Designing a minibinder for a FecR domain protein from Filimonas zeae

This site on the FecR domain-containing protein of Filimonas zeae poses a problem of mixed chemistry. Its strands and loops present hydrophobic side chains right beside acidic ones, so a binder has to cover greasy surface while accommodating the neighboring carboxylates. A 90-residue minibinder approaches it with its second and third helices. All structures and effects described here come from computational prediction rather than measurement.

Target sequence: MFTSCSQPGFAYKGKIPRPVKNITLNDSSSVWLQKDTRITTADAYPQKRELEIDGDLFMDVPDNSTPLIIRTRLLKLTVNGKAAFRVIAFAKEDGEEVQVINGHILVDKNYESPFNEQDTLRNNQMVMINKTIDLMEKEKFDATDLAAWRAALK

Starting binder, the first working design: DRRPSVSLTLTVPVDEEALRAGNEEALEVQREAYREIREAWREVRASGARDGRLEVRLGGDRLVLENMSWSEAFRAVVSFLLRFVRRLLQ

The two are predicted to dock like this:
């Protein structure tokens, strides 16, 4: 039996699970993936800064003059500059959400809709969407718990 | 904790004929119902109450929001509306 010493300092006590994988993209973005999560970059990434997400992940995106385009089943996100945010967007589910600690993220629907609900997420804001009633809502987001979870990661 | 408890009851009027049409008009009715509930929930949360509670009545159906995050409330309200519409169309 043995104990890994790399984790004695994980002090987070909330309900967000510890991620199952951490990767660094070729634009230096850090990504922490939860279970059953897939991220797919464009063939020419990072020259073409586009990717797709199916699942639950957190991104820490460094400053960059080229916007990062992220697509989920229901959302298109345009990340302008430095940002730290969580995307919960399982393709099998009827709803998705994005939780922003800091950054500037333009949010659009990634499907044809008669309702024009485009919005911008800034610090401590979130968006929730449901496909069946075709509704996207922005709200204030208390990022304290998410930030504590993030701080507890290496 | 010296903060008062707040309990509100909201009755949401809906155009059931519009809902039975099953088109964009039905979506707009559902979206308006959602917004009315959200506004009431915002009032409860803004009250500063220790134990804020919102009971929603829509037709013969009831939903209670209590001790919920925005994510939880959003999902609960959407599910409630979808269940109501499903029952109405039977």
């Amino acid at each position: 039996m043995f104990t890994s010493c790399s984790q004695p300092g994980f002090a987070y006590k909330g309900k967000i699970p510890r991620p199952v994988k951490n990767i660094t993209l070729n634009d230096s973005s850090s990504v922490w993936l939860q279970k059953d999560t897939r991220i797919t970059t464009a063939d020419a990434y990072p020259q073409k800064r586009e990717l797709e997400i199916d699942g639950d992940l957190f991104m820490d995106v460094p400053d960059n003059s080229t916007p990062l385009i992220i697509r989920t089943r229901l959302l298109k996100l345009t990340v302008n500059g430095k940002a730290a945010f969580r995307v919960i967007a399982f393709a099998k589910e009827d709803g998705e959400e994005v939780q922003v600690i800091n950054g500037h993220i333009l949010v659009d629907k990634n499907y044809e809709s008669p309702f024009n609900e485009q919005d911008t997420l800034r610090n401590n804001q979130m968006v929730m969407i449901n496909k069946t009633i075709d509704l996207m809502e922005k709200e204030k987001f208390d990022a304290t718990d998410l930030a504590a979870w993030r701080a507890a990661l290496k | 904790d010296r903060r008062p408890s707040v309990s509100l009851t909201l009755t949401v009027p809906v155009d059931e004929e519009a809902l039975r049409a099953g088109n964009e008009e039905a979506l707009e009715v559902q979206r308006e119902a959602y917004r009315e509930i959200r506004e009431a929930w915002r009032e409860v949360r803004a009250s500063g109450a220790r134990d804020g509670r919102l009971e929603v009545r829509l037709g013969g159906d009831r939903l209670v929001l209590e001790n919920m995050s925005w994510s939880e409330a959003f999902r609960a309200v959407v599910s409630f509306l979808l269940r109501f519409v499903r029952r109405l169309l039977q």

Replacements are always in the binder, and the residues they contact belong to the target.

1. The first variant combines Leu27Phe and Arg31Gln in helix 2. The binder's Leu27 rests against Phe115 and Ile133. Its Arg31 touches Phe115 and Leu135, pairs with Glu117 and hydrogen-bonds to the Asp134 backbone, but lies near the target's positive Lys109. Predicted binding is stronger, and this becomes the working design. Phe27 keeps the same partners, while Gln31 bonds to the backbone of both Ile133 and Asp134, and the binder's Arg35 picks up Glu137. A neutral amide may suit this spot by satisfying the backbone without repelling the lysine.

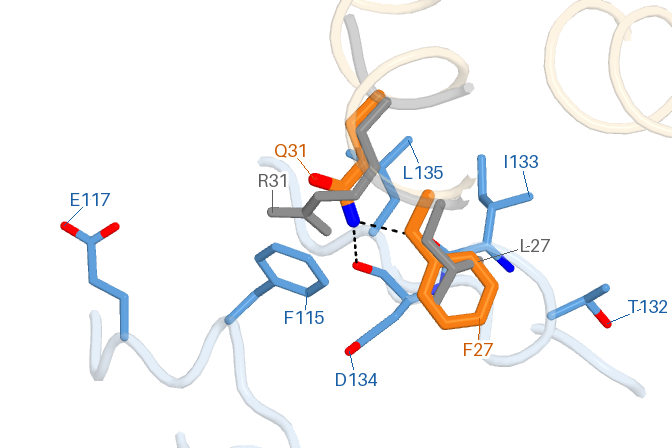
Arg31Gln and Leu27Phe near Phe115, Glu117, Ile133 and Leu135, with old side chains gray, new ones orange and target residues blue. In every panel, a dashed line is a polar contact in that particular model; the discussion ignores those that don't recur across predictions.

2. Arg35Lys alters the salt bridge partner of Glu137, and Ser71Ala removes a hydroxyl bonded to Glu97. The pair is predicted to be highly damaging. Lys35 finds no lasting partner, Ala71 leans on Met128, and the binder moves, losing contacts with Pro114 and Phe115. Either polar interaction may have helped hold it in register.

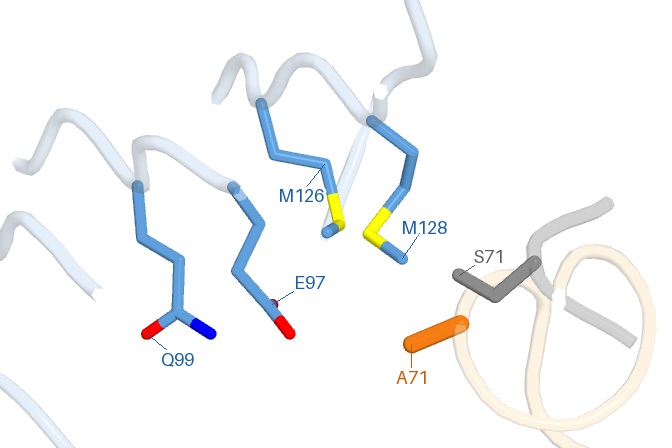
Ser71Ala beside the target's Glu97, Gln99, Met126 and Met128.

3. Trp70Ile and Arg75Ala both lie in helix 3, where the tryptophan covers Met128 and Glu139 and the arginine only grazes Glu93 and Glu97. The variant is predicted to be tolerated, with no real gain, and is not kept. Ile70 reaches the same partners, while Ala75 stays clear of the target. Neither the indole nor this positive charge appears essential.

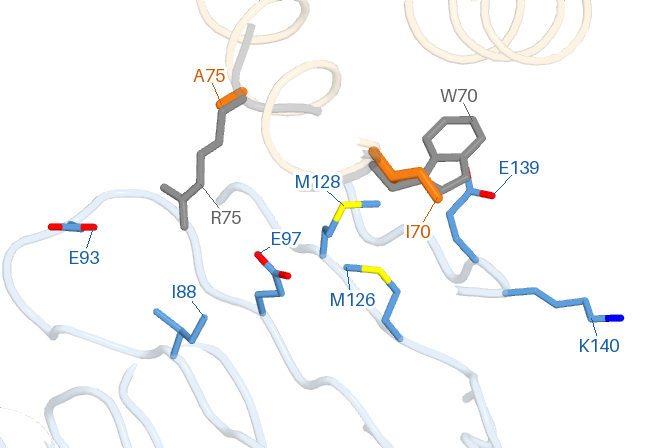
Trp70Ile and Arg75Ala with the target's Glu93, Glu97, Met128 and Glu139.

4. Next come Phe74Ile and Leu82Ile. The binder's Phe74 spreads across Met128, Ile129, Asn130, Leu135 and Glu137, and its Leu82 meets Thr132 and Ile133. Predicted affinity decreases sharply. Ile74 retains only Met128, and Ile82 only Thr132. Hydrophobicity alone seems insufficient, probably because a short, branched side chain cannot span the surface that the ring covers.

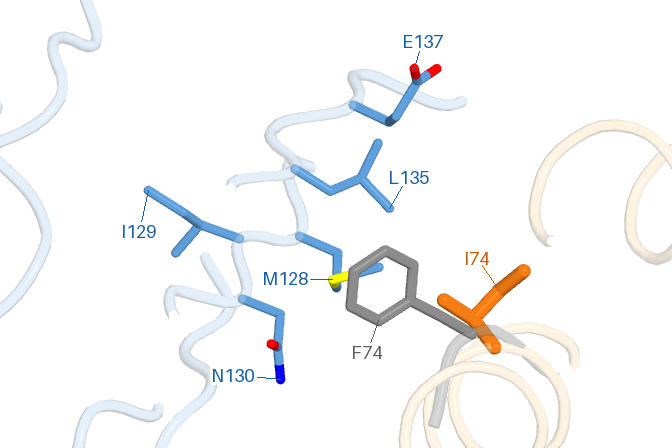
Phe74Ile against the target's Met128, Ile129, Asn130, Leu135 and Glu137.

5. Phe27Ile, Phe74Tyr and Val78Glu change the residue against Phe115 and Ile133, the ring over Met128 and its neighbors, and the valine against Asn130 and Ile133. Predicted binding is far weaker. No reliable placement of the binder emerges, so contacts cannot explain the loss, though burying a carboxylate or hydroxyl in a nonpolar patch could be costly.

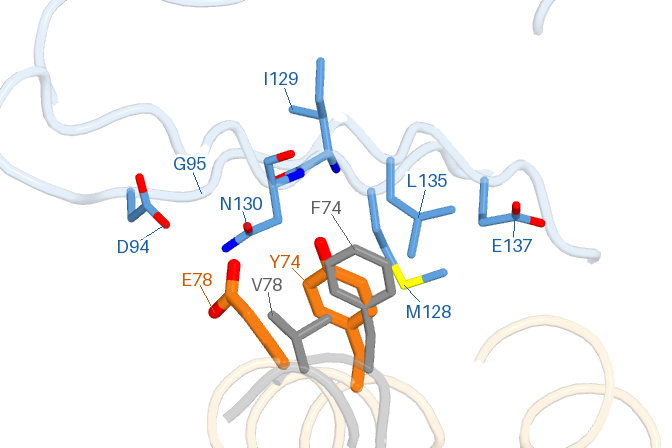
Phe74Tyr and Val78Glu, overlaid on the earlier design's pose, near Met128, Asn130 and Leu135.

6. This variant carries Glu24Asp, Ser71Phe and Glu72Leu. The binder's Glu24 lies against Pro114 and Phe115, its Ser71 bonds to Glu97, and its Glu72 has no regular partner. The combination is computed to be very unfavorable, and the binder's position is uncertain. A phenyl ring may crowd the serine's site, but the three effects cannot be separated.

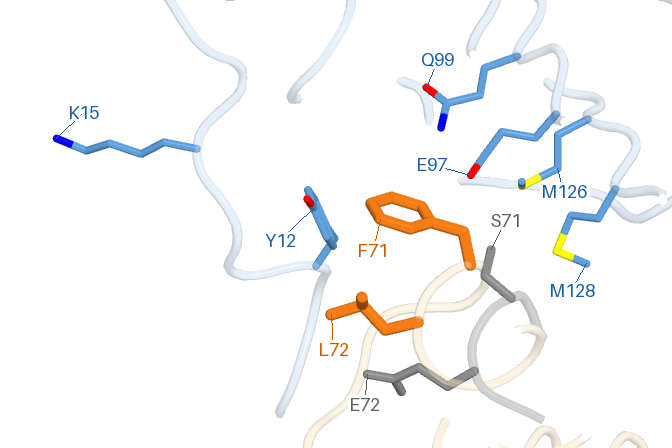
Ser71Phe and Glu72Leu near the target's Glu97, Gln99, Met126 and Met128.

7. Phe27Leu restores the original residue against Phe115 and Ile133, and Val78Ile adds a carbon against Asn130 and Ile133. Together they are predicted to boost binding, and both enter the working design. Each keeps its partners, and the binder's Arg35 now also reaches Glu117, although its Phe74 loses Leu135 and its Leu82 loses Ile133. Isoleucine may fill the space better, and position 27 apparently needs no ring.

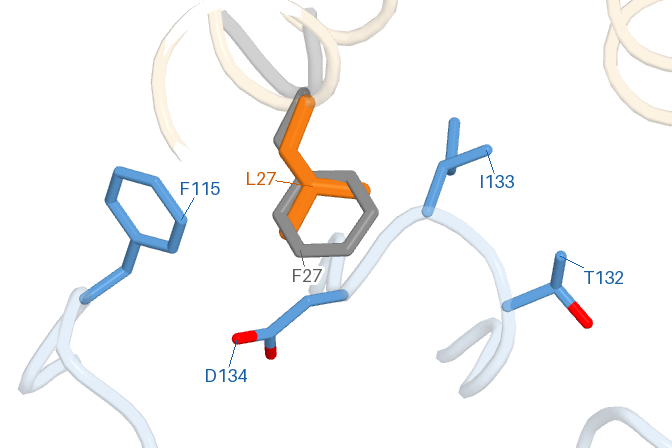
Phe27Leu beside the target's Phe115, Thr132, Ile133 and Asp134.

8. Glu28Ile, Arg38Gly and Phe74Tyr replace a glutamate lying on Phe115, an arginine that pairs with Glu137 and touches Glu139, and the ring over Met128. They are predicted to diminish binding greatly. With no dependable model of the complex, the cause is open: glycine forfeits a salt bridge and may loosen the helix, and tyrosine again adds a hydroxyl to a closely packed position.

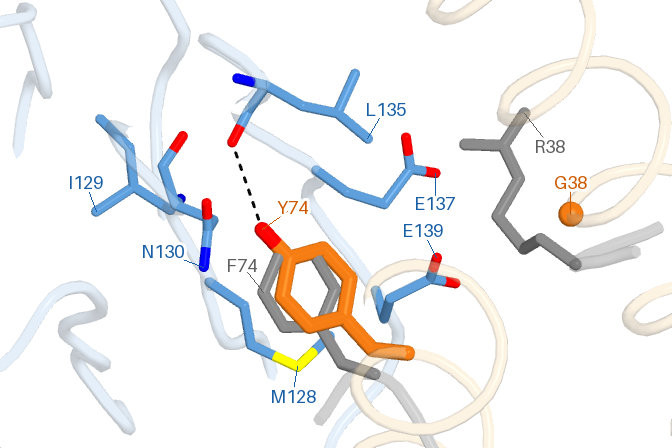
Phe74Tyr and Arg38Gly with the target's Met128, Leu135, Glu137 and Glu139.

9. Arg38Asn shortens the side chain reaching Glu137 and Glu139, while Ile78His puts an imidazole against Asn130 and Ile133. Predicted affinity decreases substantially. His78 forms hydrogen bonds to Asp94 and Asn130, but Asn38 falls out of contact and the binder's Arg35 lets go of Glu117. The new bonds presumably do not repay the lost charge pairing and aliphatic packing.

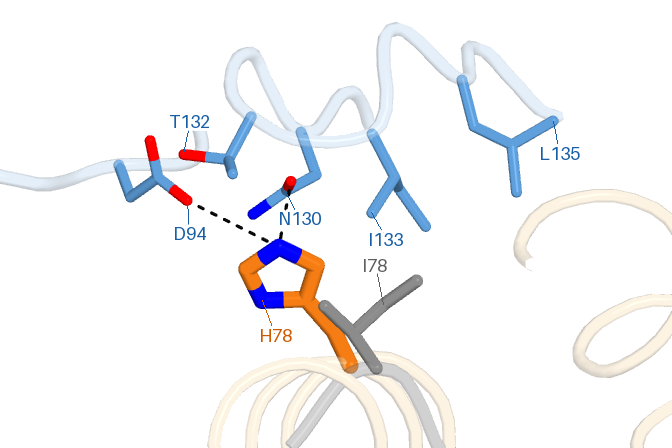
Ile78His among the target's Asp94, Asn130, Thr132 and Ile133.

10. Gln31Arg and Ile78Val reinstate the starting residues at the Ile133–Asp134 backbone and beside Asn130. Arg75Asp reverses a charge that now pairs with Glu97. The set is predicted to be severely damaging. Arg31 regains Glu117 but again approaches Lys109, the binder's Arg35 loses Glu137, and Asp75 has no partner. Undoing earlier gains probably contributes, and an acid near Glu97 may cost more than the alanine tried before.

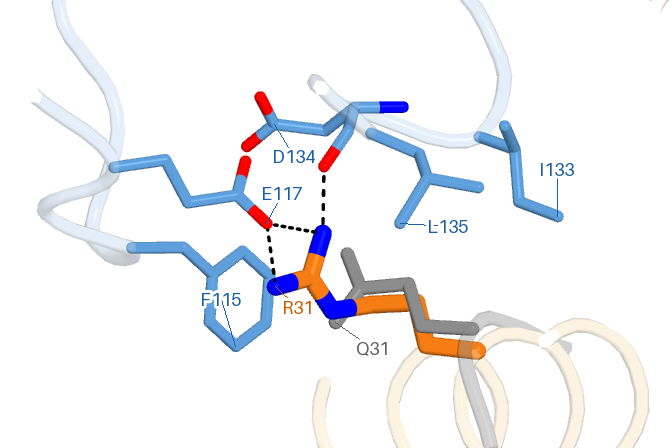
Gln31Arg near the target's Phe115, Glu117, Ile133, Asp134 and Leu135.

11. Glu28Ile, Arg38Tyr and Ser71Lys alter the contacts with Phe115, the Glu137–Glu139 pair and Glu97, respectively. Predicted binding is much weaker. Yet the new contacts look reasonable: Ile28 stays on Phe115, Tyr38 hydrogen-bonds to Glu139, and Lys71 forms a salt bridge with Glu97. The loss of ion pairs from position 38 to Glu137 and from the binder's Arg35 to Glu117 may outweigh them.

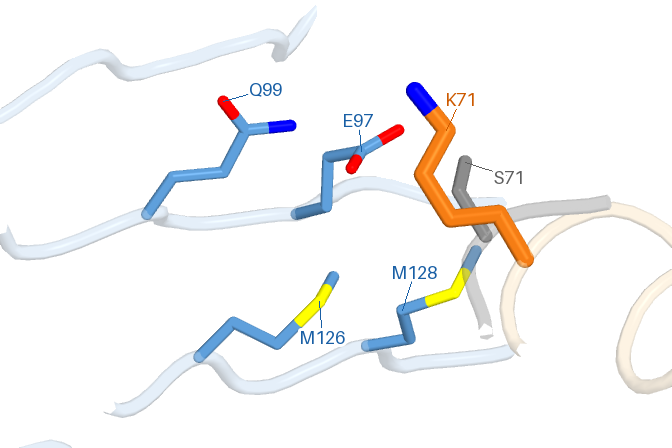
Ser71Lys with the target's Glu97, Gln99, Met126 and Met128.

12. Gln30Met changes a residue lying against Ile133, while Trp41Met and Gly52Lys affect positions without persistent target contact. The variant is predicted to be advantageous, and all three are carried forward. Met30 stays on Ile133, the other two remain off the interface, and the binder's Phe74 and Leu82 recover Leu135 and Ile133. Methionine plausibly makes a better neighbor for isoleucine than an amide does, though indirect effects of the other replacements could matter too.

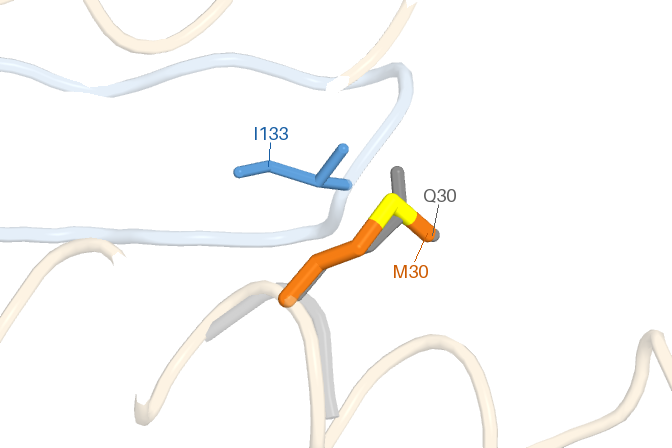
Gln30Met against the target's Ile133.

13. Tyr34Phe takes the hydroxyl from a ring lying on Leu135 and Glu137, and Leu82Tyr enlarges the residue against Thr132 and Ile133. This is computed to be strongly unfavorable. Phe34 keeps its partners, but Tyr82 misses Ile133 and the binder's Phe74 slips off Leu135. Leucine's shape may fit this loop best, although a role for the missing hydroxyl is not excluded.

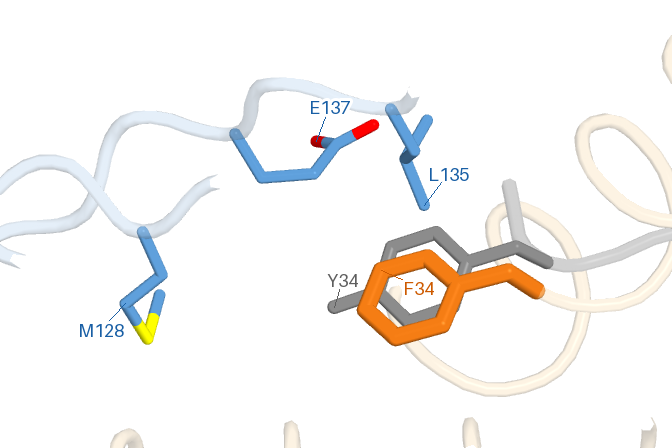
Tyr34Phe beside the target's Met128, Leu135 and Glu137.

14. Tyr34Phe, again over Leu135 and Glu137, now accompanies Arg75Phe, which removes the partner of Glu97, and Ile78Leu, against Asn130 and Ile133. Predicted affinity decreases. Phe34 and Leu78 hold the same neighbors and Phe75 meets Gly95, but the binder settles differently and its Phe74 loses Asn130. Altered packing seems a likelier cause than the lost charge alone, since alanine was tolerated at position 75.

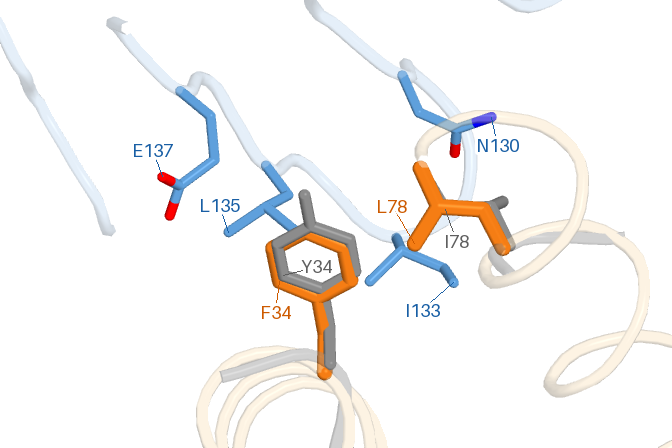
Ile78Leu and Tyr34Phe near Asn130, Ile133, Leu135 and Glu137, with the old binder overlaid on the new pose.

15. Leu27Val trims the side chain on Phe115 and Ile133, Arg35Ala removes the link to Glu117 and Glu137, and Ser71Pro replaces the hydrogen bond donor to Glu97. They are predicted to diminish binding markedly. Val27 keeps its partners, Ala35 has none, and Pro71 turns to Met126 and Met128 as the binder is displaced. As in variant 2, losing both polar anchors probably upsets the register.

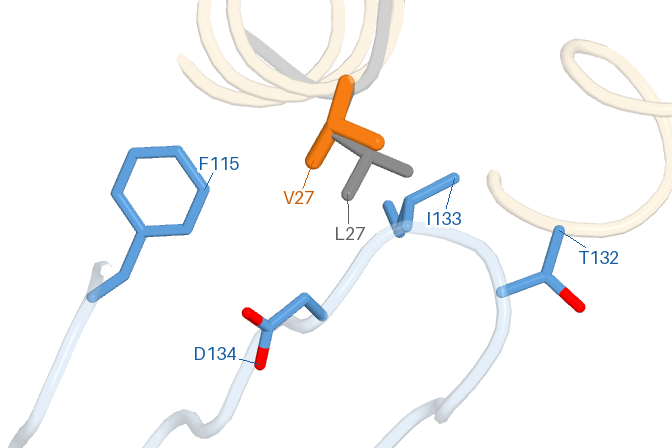
Leu27Val near Phe115 and Ile133, with the old binder overlaid on the new pose.

The best design overall is variant 12, which differs from the start by Gln30Met, Arg31Gln, Trp41Met, Gly52Lys and Val78Ile. Its interface is modelled with confidence, and its predicted binding is far stronger than that of the starting design.

Final binder: DRRPSVSLTLTVPVDEEALRAGNEEALEVMQEAYREIREAMREVRASGARDKRLEVRLGGDRLVLENMSWSEAFRAVISFLLRFVRRLLQ

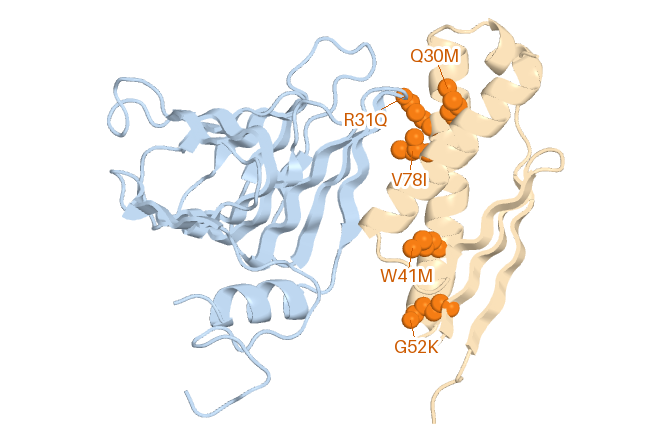
The final complex, with the target pale blue, the binder pale orange and side chains that differ from the start as orange spheres.

Because replacements always came in groups, preferences at single positions are inferences. The predictions favor a close-fitting hydrophobic center: the binder's Phe74 across the target's Met128 to Asn130 and Leu135, its Tyr34 on Leu135 and Glu137, and its Leu27, Met30, Ile78 and Leu82 around the target's Ile133. Position 70 appears to accept either tryptophan or isoleucine over Met128.

Around that center, they favor a neutral glutamine at binder position 31 to bond with the target's loop backbone, arginines at 35 and 38 for the target's Glu117 and Glu137, and a small serine at 71 for Glu97. The binder's Arg42 pairs with Glu139 but is untested, and its Arg75 seems dispensable. The things to avoid are replacing Phe74 or Leu82, putting polar groups at 78 or an acid at 75, and trading Arg35, Arg38 or Ser71 for other side chains, even ones that make new contacts.